Engineer: The target is the Mor transcription activator domain-containing protein from Eubacteriales: MSYIRAEEVLPQKLLEEIQQYVHGKAIYIPVSEKQEWGSRTDAKGYYQRRNLTIYTEYCNGYTSNELVKKYALSEKSIQRIIRTVKNGVSDNAN

The starting nanobody, numbered sequentially along its chain, is: DVQLVESGGGLVQPGGSLRLSCAASESIASIILMAWYRQGPGEQRELVAVILNDGIAAYADSVKGRFTISRDNAKNMVYLLMSNLRPEDTAVYYCNRLNGEPWGQGTQVTVSS

Structure prediction before any mutation:
Amino acid sequence: MSYIRAEEVLPQKLLEEIQQYVHGKAIYIPVSEKQEWGSRTDAKGYYQRRNLTIYTEYCNGYTSNELVKKYALSEKSIQRIIRTVKNGVSDNAN
Amino acid sequence: DVQLVESGGGLVQPGGSLRLSCAASESIASIILMAWYRQGPGEQRELVAVILNDGIAAYADSVKGRFTISRDNAKNMVYLLMSNLRPEDTAVYYCNRLNGEPWGQGTQVTVSS
Repeated sequence: MSYIRAEEVLPQKLLEEIQQYVHGKAIYIPVSEKQEWGSRTDAKGYYQRRNLTIYTEYCNGYTSNELVKKYALSEKSIQRIIRTVKNGVSDNAN
Repeated sequence: DVQLVESGGGLVQPGGSLRLSCAASESIASIILMAWYRQGPGEQRELVAVILNDGIAAYADSVKGRFTISRDNAKNMVYLLMSNLRPEDTAVYYCNRLNGEPWGQGTQVTVSS
């Protein structure tokens, strides 16, 4: 079982608000009360598309600072997203 | 190595459309990310569009809303549908897996009045 890194999926300001209540621990976030059946992959697809877009913009000249401002994510999260997309396509060498 | 053959380029007028094709020599179904790149005269190669094996795609700002990347894993094909073409879209277009090598010969797209 793997965990999703909160800083890679949540806007920085929202993460900071959450940290006023809990930090340094794993938390379970239940499904929304108005859950749309079959929409679970939409959330994953949204973040995959966002991360591909971030990577594409980075490759084409956006600086990390510009991406931080555009997506409201920390610089550490932007750098991790860039690295993850880059490394995810090179794994077939093993 | 997967061999990639790009085709479908040509000379078009501004506002025109082209569909580029990329034929792969072996199955692309297991290749997570496929991409189109372009290189204009005297420029570095630019990432234009990228697509996951499930069809989720992202685009460079310069082509968003005008270009559509798609893939047909059963036919081992990747496509780039280009519409409302502009002179700055003039380039040699290349298909590859993201950050992959080697590169094919590419296909020339020229947009000129």

Analyst: All structures and binding outcomes here come from computation rather than measurement.

Engineer: What happens with I56E/A58L in the binder's CDR2?

Analyst: I56 rests against target G45, Q48 and R49, and A58 against target L52 and T53. The mutant is a far poorer predicted binder, so the starting design remains the current lead. It has no reliable modelled placement. Burying a charge or crowding a tight spot could each be responsible.

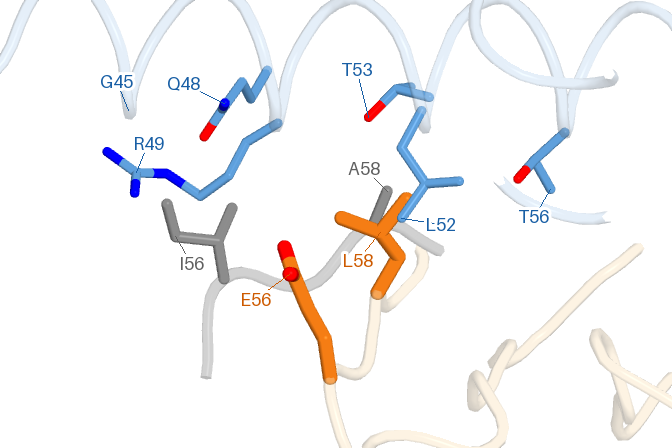
I56E/A58L near target G45, Q48, R49, L52 and T53, with old side chains gray, new ones orange and target residues blue. These views use one predicted model apiece and draw its polar contacts as dashes; the text goes by what most predictions agree on, which may be fewer bonds.

Engineer: And A58M alone?

Analyst: This puts a long, flexible side chain where alanine meets target L52 and T53. Predicted affinity decreases sharply, and the binder's placement is again uncertain. There is probably little spare room against this helix.

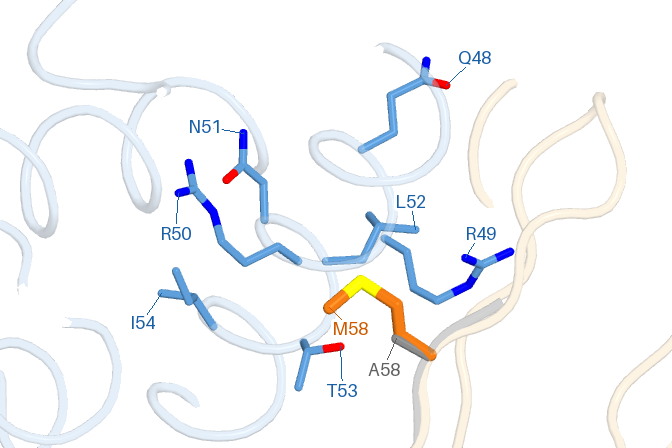
A58M laid onto the earlier design's pose, beside target Q48 through I54.

Engineer: What about I32Q in CDR1?

Analyst: I32 only grazes target G88. Predicted binding is stronger, and the mutant becomes the current lead. Q32 makes no consistent target contact, so the contacts don't explain the gain. A polar side chain may simply suit this peripheral position.

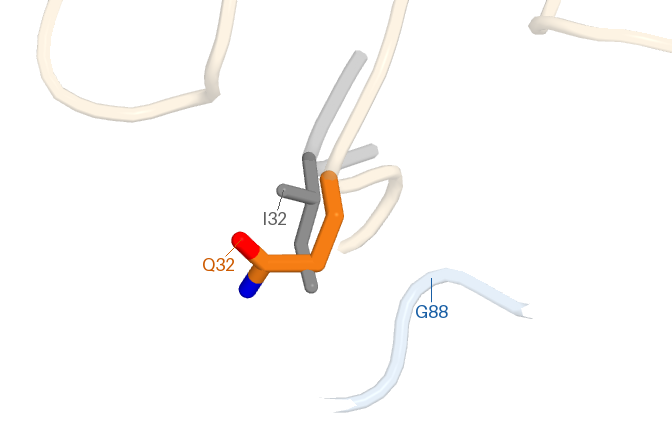
I32Q beside target G88.

Engineer: How does L33N/L52T fare on top of that?

Analyst: Binder L33 lightly touches target L52, V85 and G88, while the binder's own L52 lies against target Q48 and L52. Predicted affinity increases, and both substitutions carry forward. N33 hydrogen-bonds to the backbone of target V85, and T52 keeps the contact with target L52. Binder Q32 also settles onto target G88, while binder D61 loses its hydrogen bond to target Y62. An amide plausibly suits the available backbone, but neither substitution can be credited alone.

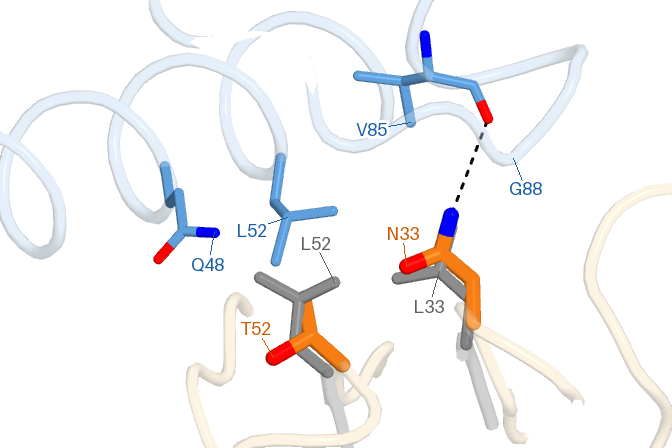
L33N/L52T with target Q48, L52, V85 and G88.

Engineer: What does N33G do?

Analyst: It removes the side chain that bonds to target V85. Predicted binding is essentially unchanged, and the current lead keeps N33. G33 just brushes target V89, which binder Q32 now contacts. Binder D61 gains a hydrogen bond to target Y62 and a salt bridge to K70, while binder L47 leaves target Y55. Either the N33 bond is worth little or the new contacts offset its loss.

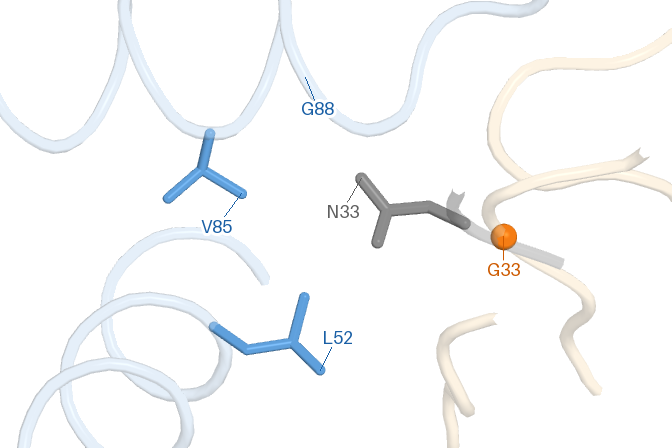
N33G with target L52, V85 and G88.

Engineer: And L98V in CDR3?

Analyst: L98 sits against target Y55. The mutant is a better predicted binder and takes over as the current lead. V98 retains that contact and adds target K86. The shorter, branched side chain seems to fit more neatly between the aromatic ring and the lysine.

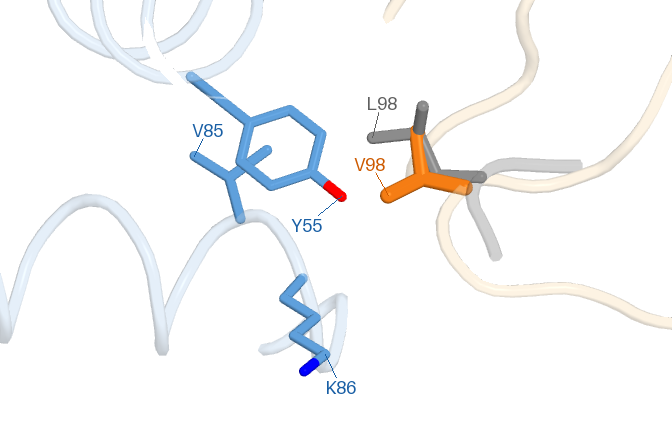
L98V among target Y55, V85 and K86.

Engineer: What comes of N33I/D54S/A58I?

Analyst: N33 bonds to target V85, D54 skims target Q48, and A58 meets target L52 and T53. This scores below the current lead. I33 contacts target L52 and V89, S54 has no stable partner, and I58 adds target R49, while binder T52 comes away from target L52. Bulk at 58 may be the cost, though the substitutions aren't separated.

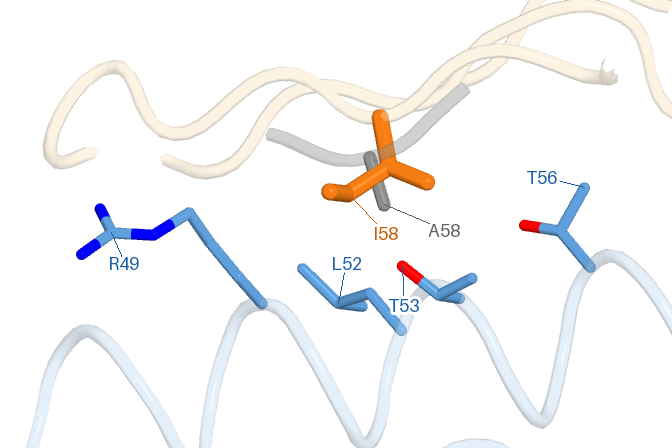
A58I against target R49, L52, T53 and T56.

Engineer: How about N33L/Y59F/N99K?

Analyst: N33 has its bond to target V85, Y59 scarcely reaches target T56, and N99 leans on target K86. Predicted binding is much weaker. L33 contacts target L52 and V89, F59 stays marginal, and K99 finds no lasting contact. Binder D61 regains target Y62 and K70, but binder L47, T52 and V98 lose their packing on target Y55, L52 and K86, respectively. Repulsion between the new lysine and target K86 may contribute.

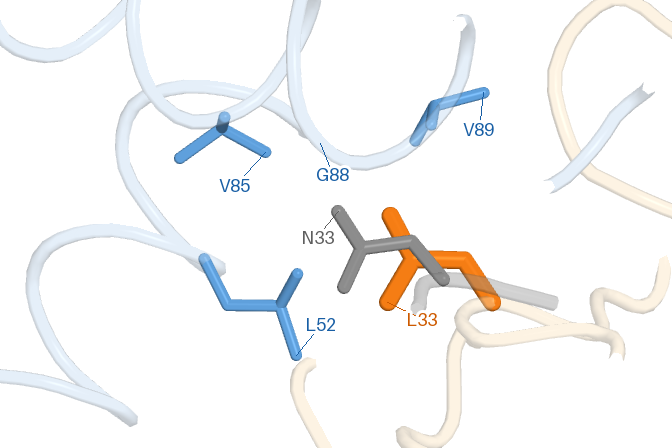
N33L with target L52, V85, G88 and V89.

Engineer: What does A58L do by itself?

Analyst: It enlarges the side chain facing target L52 and T53. The mutant scores far below the current lead, with no dependable bound arrangement. Leucine here is therefore damaging even without I56E, which supports the idea of a tight space.

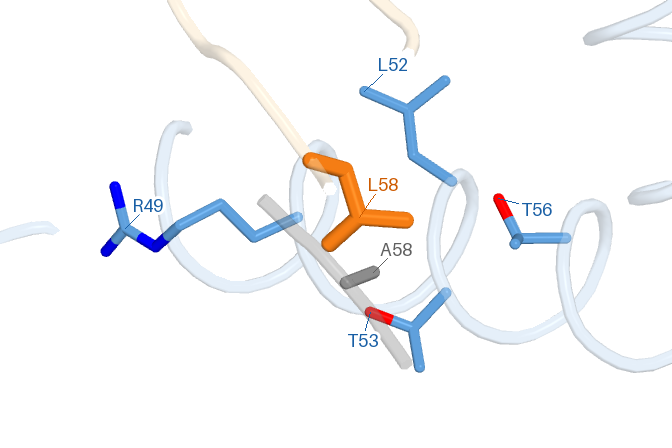
A58L facing target R49, L52, T53 and T56.

Engineer: And D54H/A58W/Y59Q?

Analyst: D54 and Y59 have only glancing contacts with target Q48 and T56, while A58 sits on target L52 and T53. Predicted affinity decreases greatly. W58 keeps those partners and both touches and hydrogen-bonds to target T56, but the binder shifts. H54 ends up grazing target G88, and Q59 has no steady partner. Framework L47 now rests on target N60, losing its backbone hydrogen bond there and its packing on target Y55 and C59. The large ring probably fits only by displacing the binder.

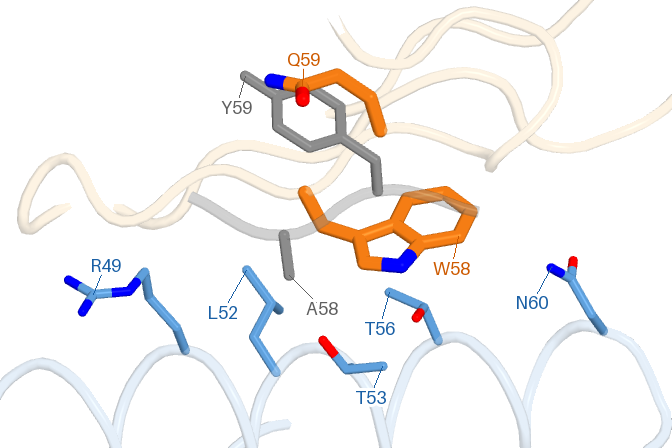
A58W/Y59Q with target R49, L52, T53, T56 and N60.

Engineer: What about the neighbouring substitution, A57F?

Analyst: A57 uses its backbone to hydrogen-bond with target R49. The mutant is a poorer predicted binder. F57 lacks that bond and only brushes target R49 and L52, so the ring may disturb the backbone while offering little packing in return.

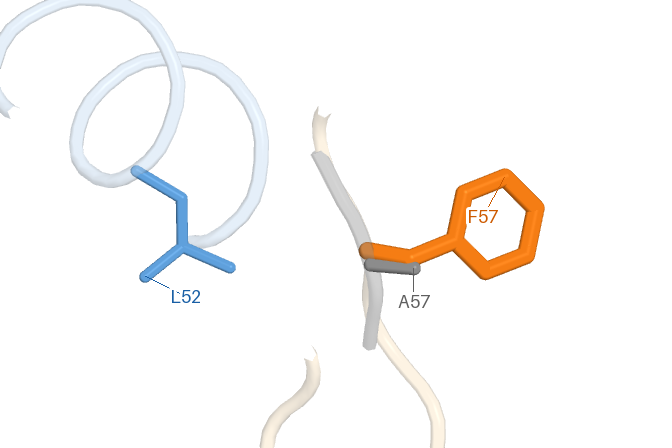
A57F near target L52.

Engineer: How does D54L/V98I/N99H compare?

Analyst: D54 is just within reach of target Q48, V98 contacts target Y55 and K86, and N99 also meets K86. Predicted binding is weaker. L54 has no consistent contact, and H99 stays on target K86, but I98 keeps only target Y55. That resembles the earlier leucine and hints that valine's size matters, although the other substitutions may share the blame.

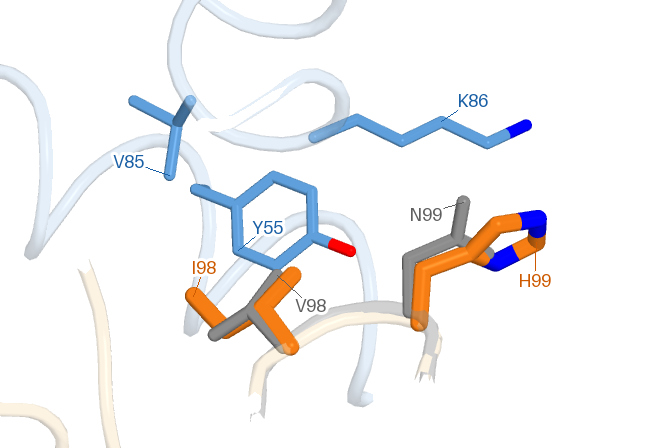
V98I/N99H beside target Y55, V85 and K86.

Engineer: What happens with T52N/D54R/Y59K?

Analyst: T52 rests on target L52, while D54 and Y59 skim target Q48 and T56. The mutant scores above the current lead and replaces it, carrying all three substitutions. N52 keeps the packing, both N52 and R54 hydrogen-bond to target Q48, and K59 remains peripheral. A glutamine amide can both donate and accept hydrogen bonds, so engaging it is a plausible source of the joint gain.

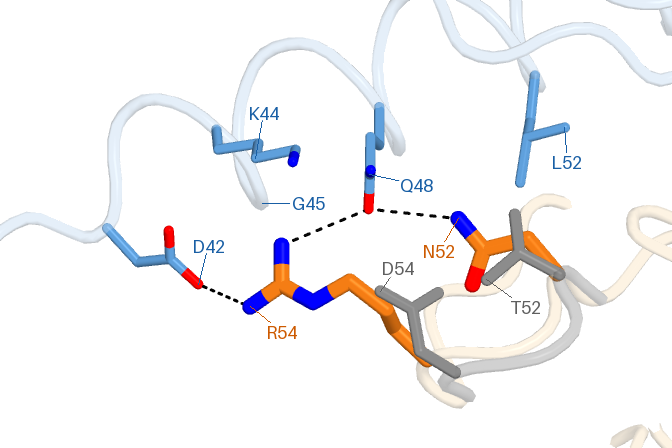
T52N/D54R with target D42, K44, G45, Q48 and L52.

Engineer: And V98D?

Analyst: V98 nestles against target Y55 and K86. Predicted affinity decreases steeply. D98 makes only faint contacts with target Y55 and V85 through G88, and binder N99 loses target K86. Despite the nearby lysine, this spot appears to favor nonpolar packing, and stripping water from a carboxylate is costly.

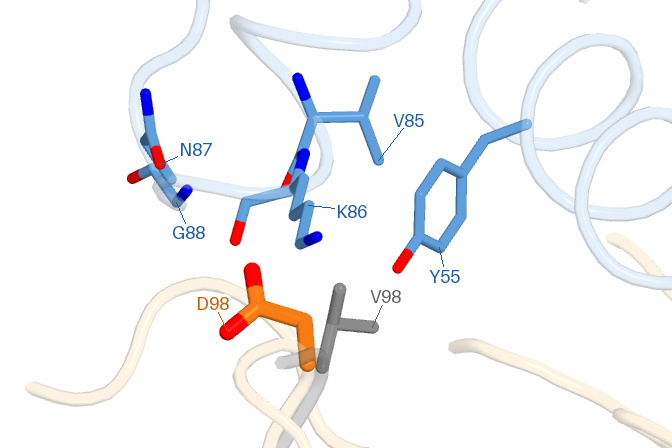
V98D among target Y55, V85, K86, N87 and G88.

Engineer: What does N33P/N99Y give?

Analyst: N33 bonds to the backbone of target V85, and N99 lies against target K86. This is a much poorer predicted binder. P33 merely grazes target V85 and G88, Y99 stays on target K86, and binder I56 loses target G45. Glycine at 33 is tolerated, so the missing bond is unlikely to be the whole explanation. Proline's rigid backbone or tyrosine's bulk may matter more.

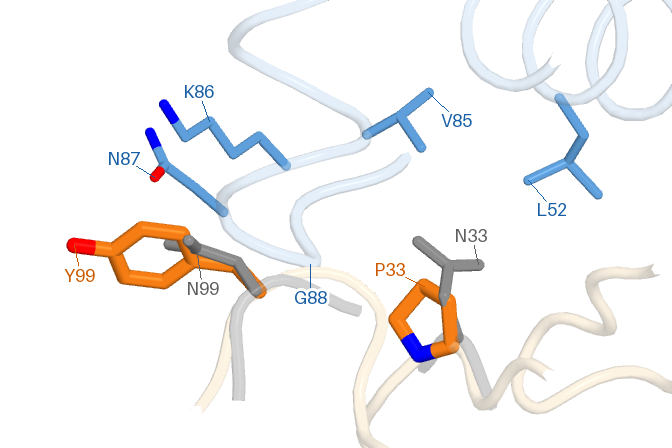
N33P/N99Y near target L52, V85, K86 and G88.

Engineer: How about R54D/A57T?

Analyst: R54 hydrogen-bonds to target Q48, and A57 now only lightly touches target R49 and L52. The mutant scores about level with the current lead, which stays. D54 also bonds to target Q48, and T57 remains marginal. Binder I56 gains target L52, while binder N52 loses its bond to target Q48 and V98 slips off target K86. A positive charge at 54 seems unnecessary.

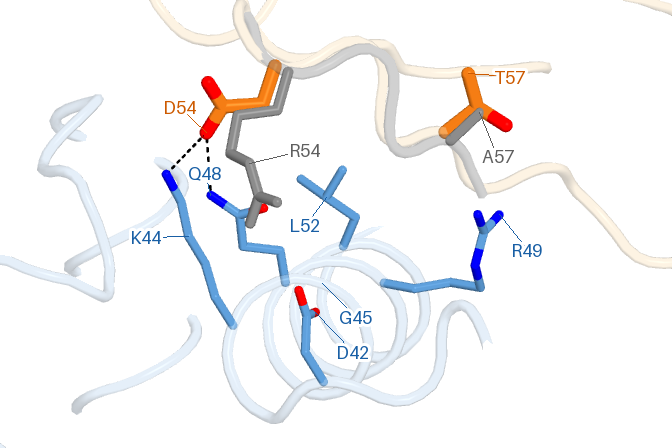
R54D/A57T with target K44, G45, Q48, R49 and L52.

Engineer: What is the effect of V98M?

Analyst: It lengthens the side chain that meets target Y55 and K86. Predicted binding is weaker. M98 contacts target Y55 and V85, and neither it nor binder N99 holds K86. The extra length probably pushes CDR3 away from that lysine.

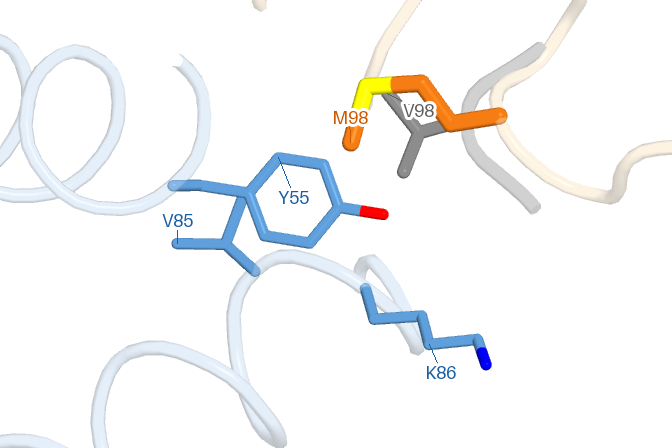
V98M beside target Y55, V85 and K86.

Engineer: And Q32Y/A57F?

Analyst: Q32 lies on target G88, and A57 brushes target R49 and L52. Predicted affinity decreases. Y32 spreads over target G88, V89 and S90, F57 adds no contact, and binder I56 loses target G45. A57F is unfavorable alone in an earlier lead, so it may be responsible here, leaving the tyrosine's own effect unclear.

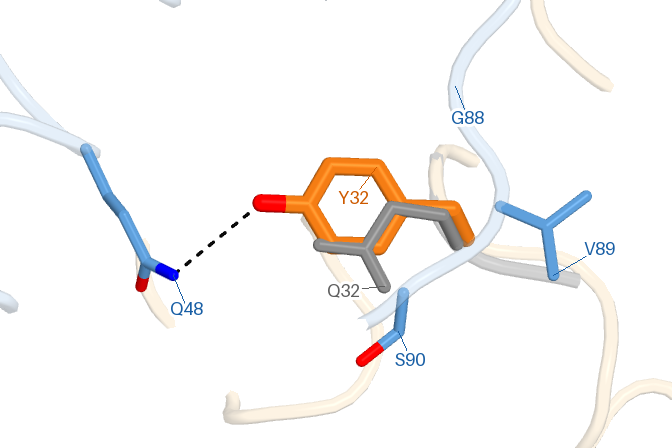
Q32Y with target Q48, G88, V89 and S90.

Engineer: What about I56Q?

Analyst: I56 covers target G45, Q48 and R49. The mutant scores below the current lead. Q56 touches the same residues, so the contacts alone don't explain it. Isoleucine may better match the nonpolar surface formed by the glycine and the carbon stems of its neighbours.

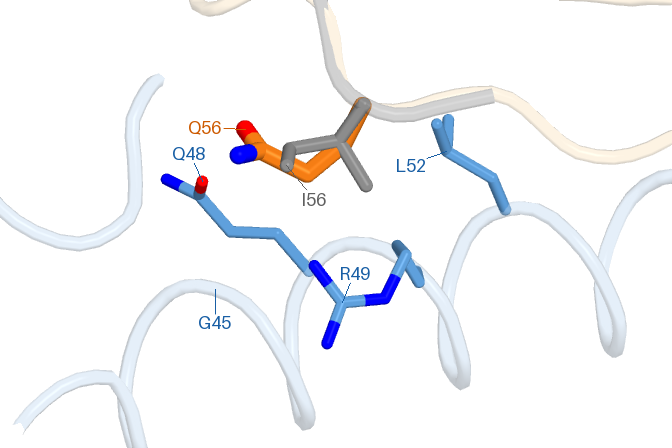
I56Q against target G45, Q48, R49 and L52.

Engineer: Which design is best overall?

Analyst: It carries I32Q/L33N/L52N/D54R/Y59K/L98V. It is a far better predicted binder than the start, with a confidently modelled interface. Its sequence is: DVQLVESGGGLVQPGGSLRLSCAASESIASIQNMAWYRQGPGEQRELVAVINNRGIAAKADSVKGRFTISRDNAKNMVYLLMSNLRPEDTAVYYCNRVNGEPWGQGTQVTVSS

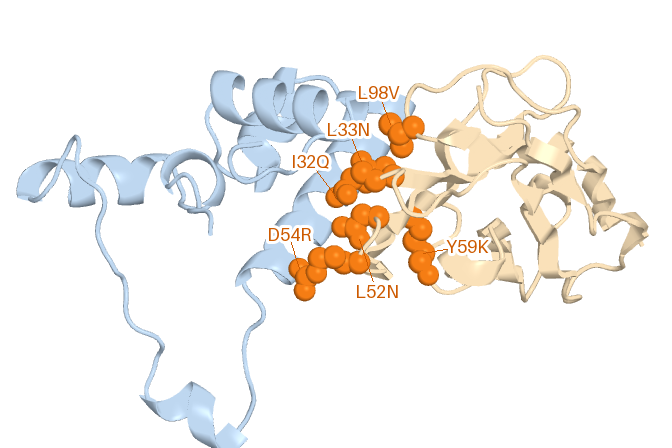
The whole final complex, with the target pale blue, the binder pale orange and side chains that differ from the start as orange spheres.

Engineer: What does this target want from a binder?

Analyst: The predictions favor close nonpolar packing along the target helix from G45 to C59, supplied by binder L47, V50, I56 and A58. L47 and V50 are never substituted, so their role is inferred from contacts alone. Position 56 does better with isoleucine than glutamine, and 58 is best left as alanine, since every mutant with a larger residue there fares worse. At 98, compact valine against target Y55 and K86 is preferred to leucine, methionine and especially aspartate.

Around that core, the predictions favor polar binder residues: Q32 by target G88, N33 at the backbone of target V85, N99 on target K86, and hydrogen-bonding side chains at 52 and 54 for target Q48. Glycine at 33 and aspartate at 54 appear tolerable. The things to avoid are bulk at 58, negative charge at 98 and phenylalanine at 57. Proline at 33, glutamate at 56 and replacements for N99 are also suspect, though they appear only in combinations.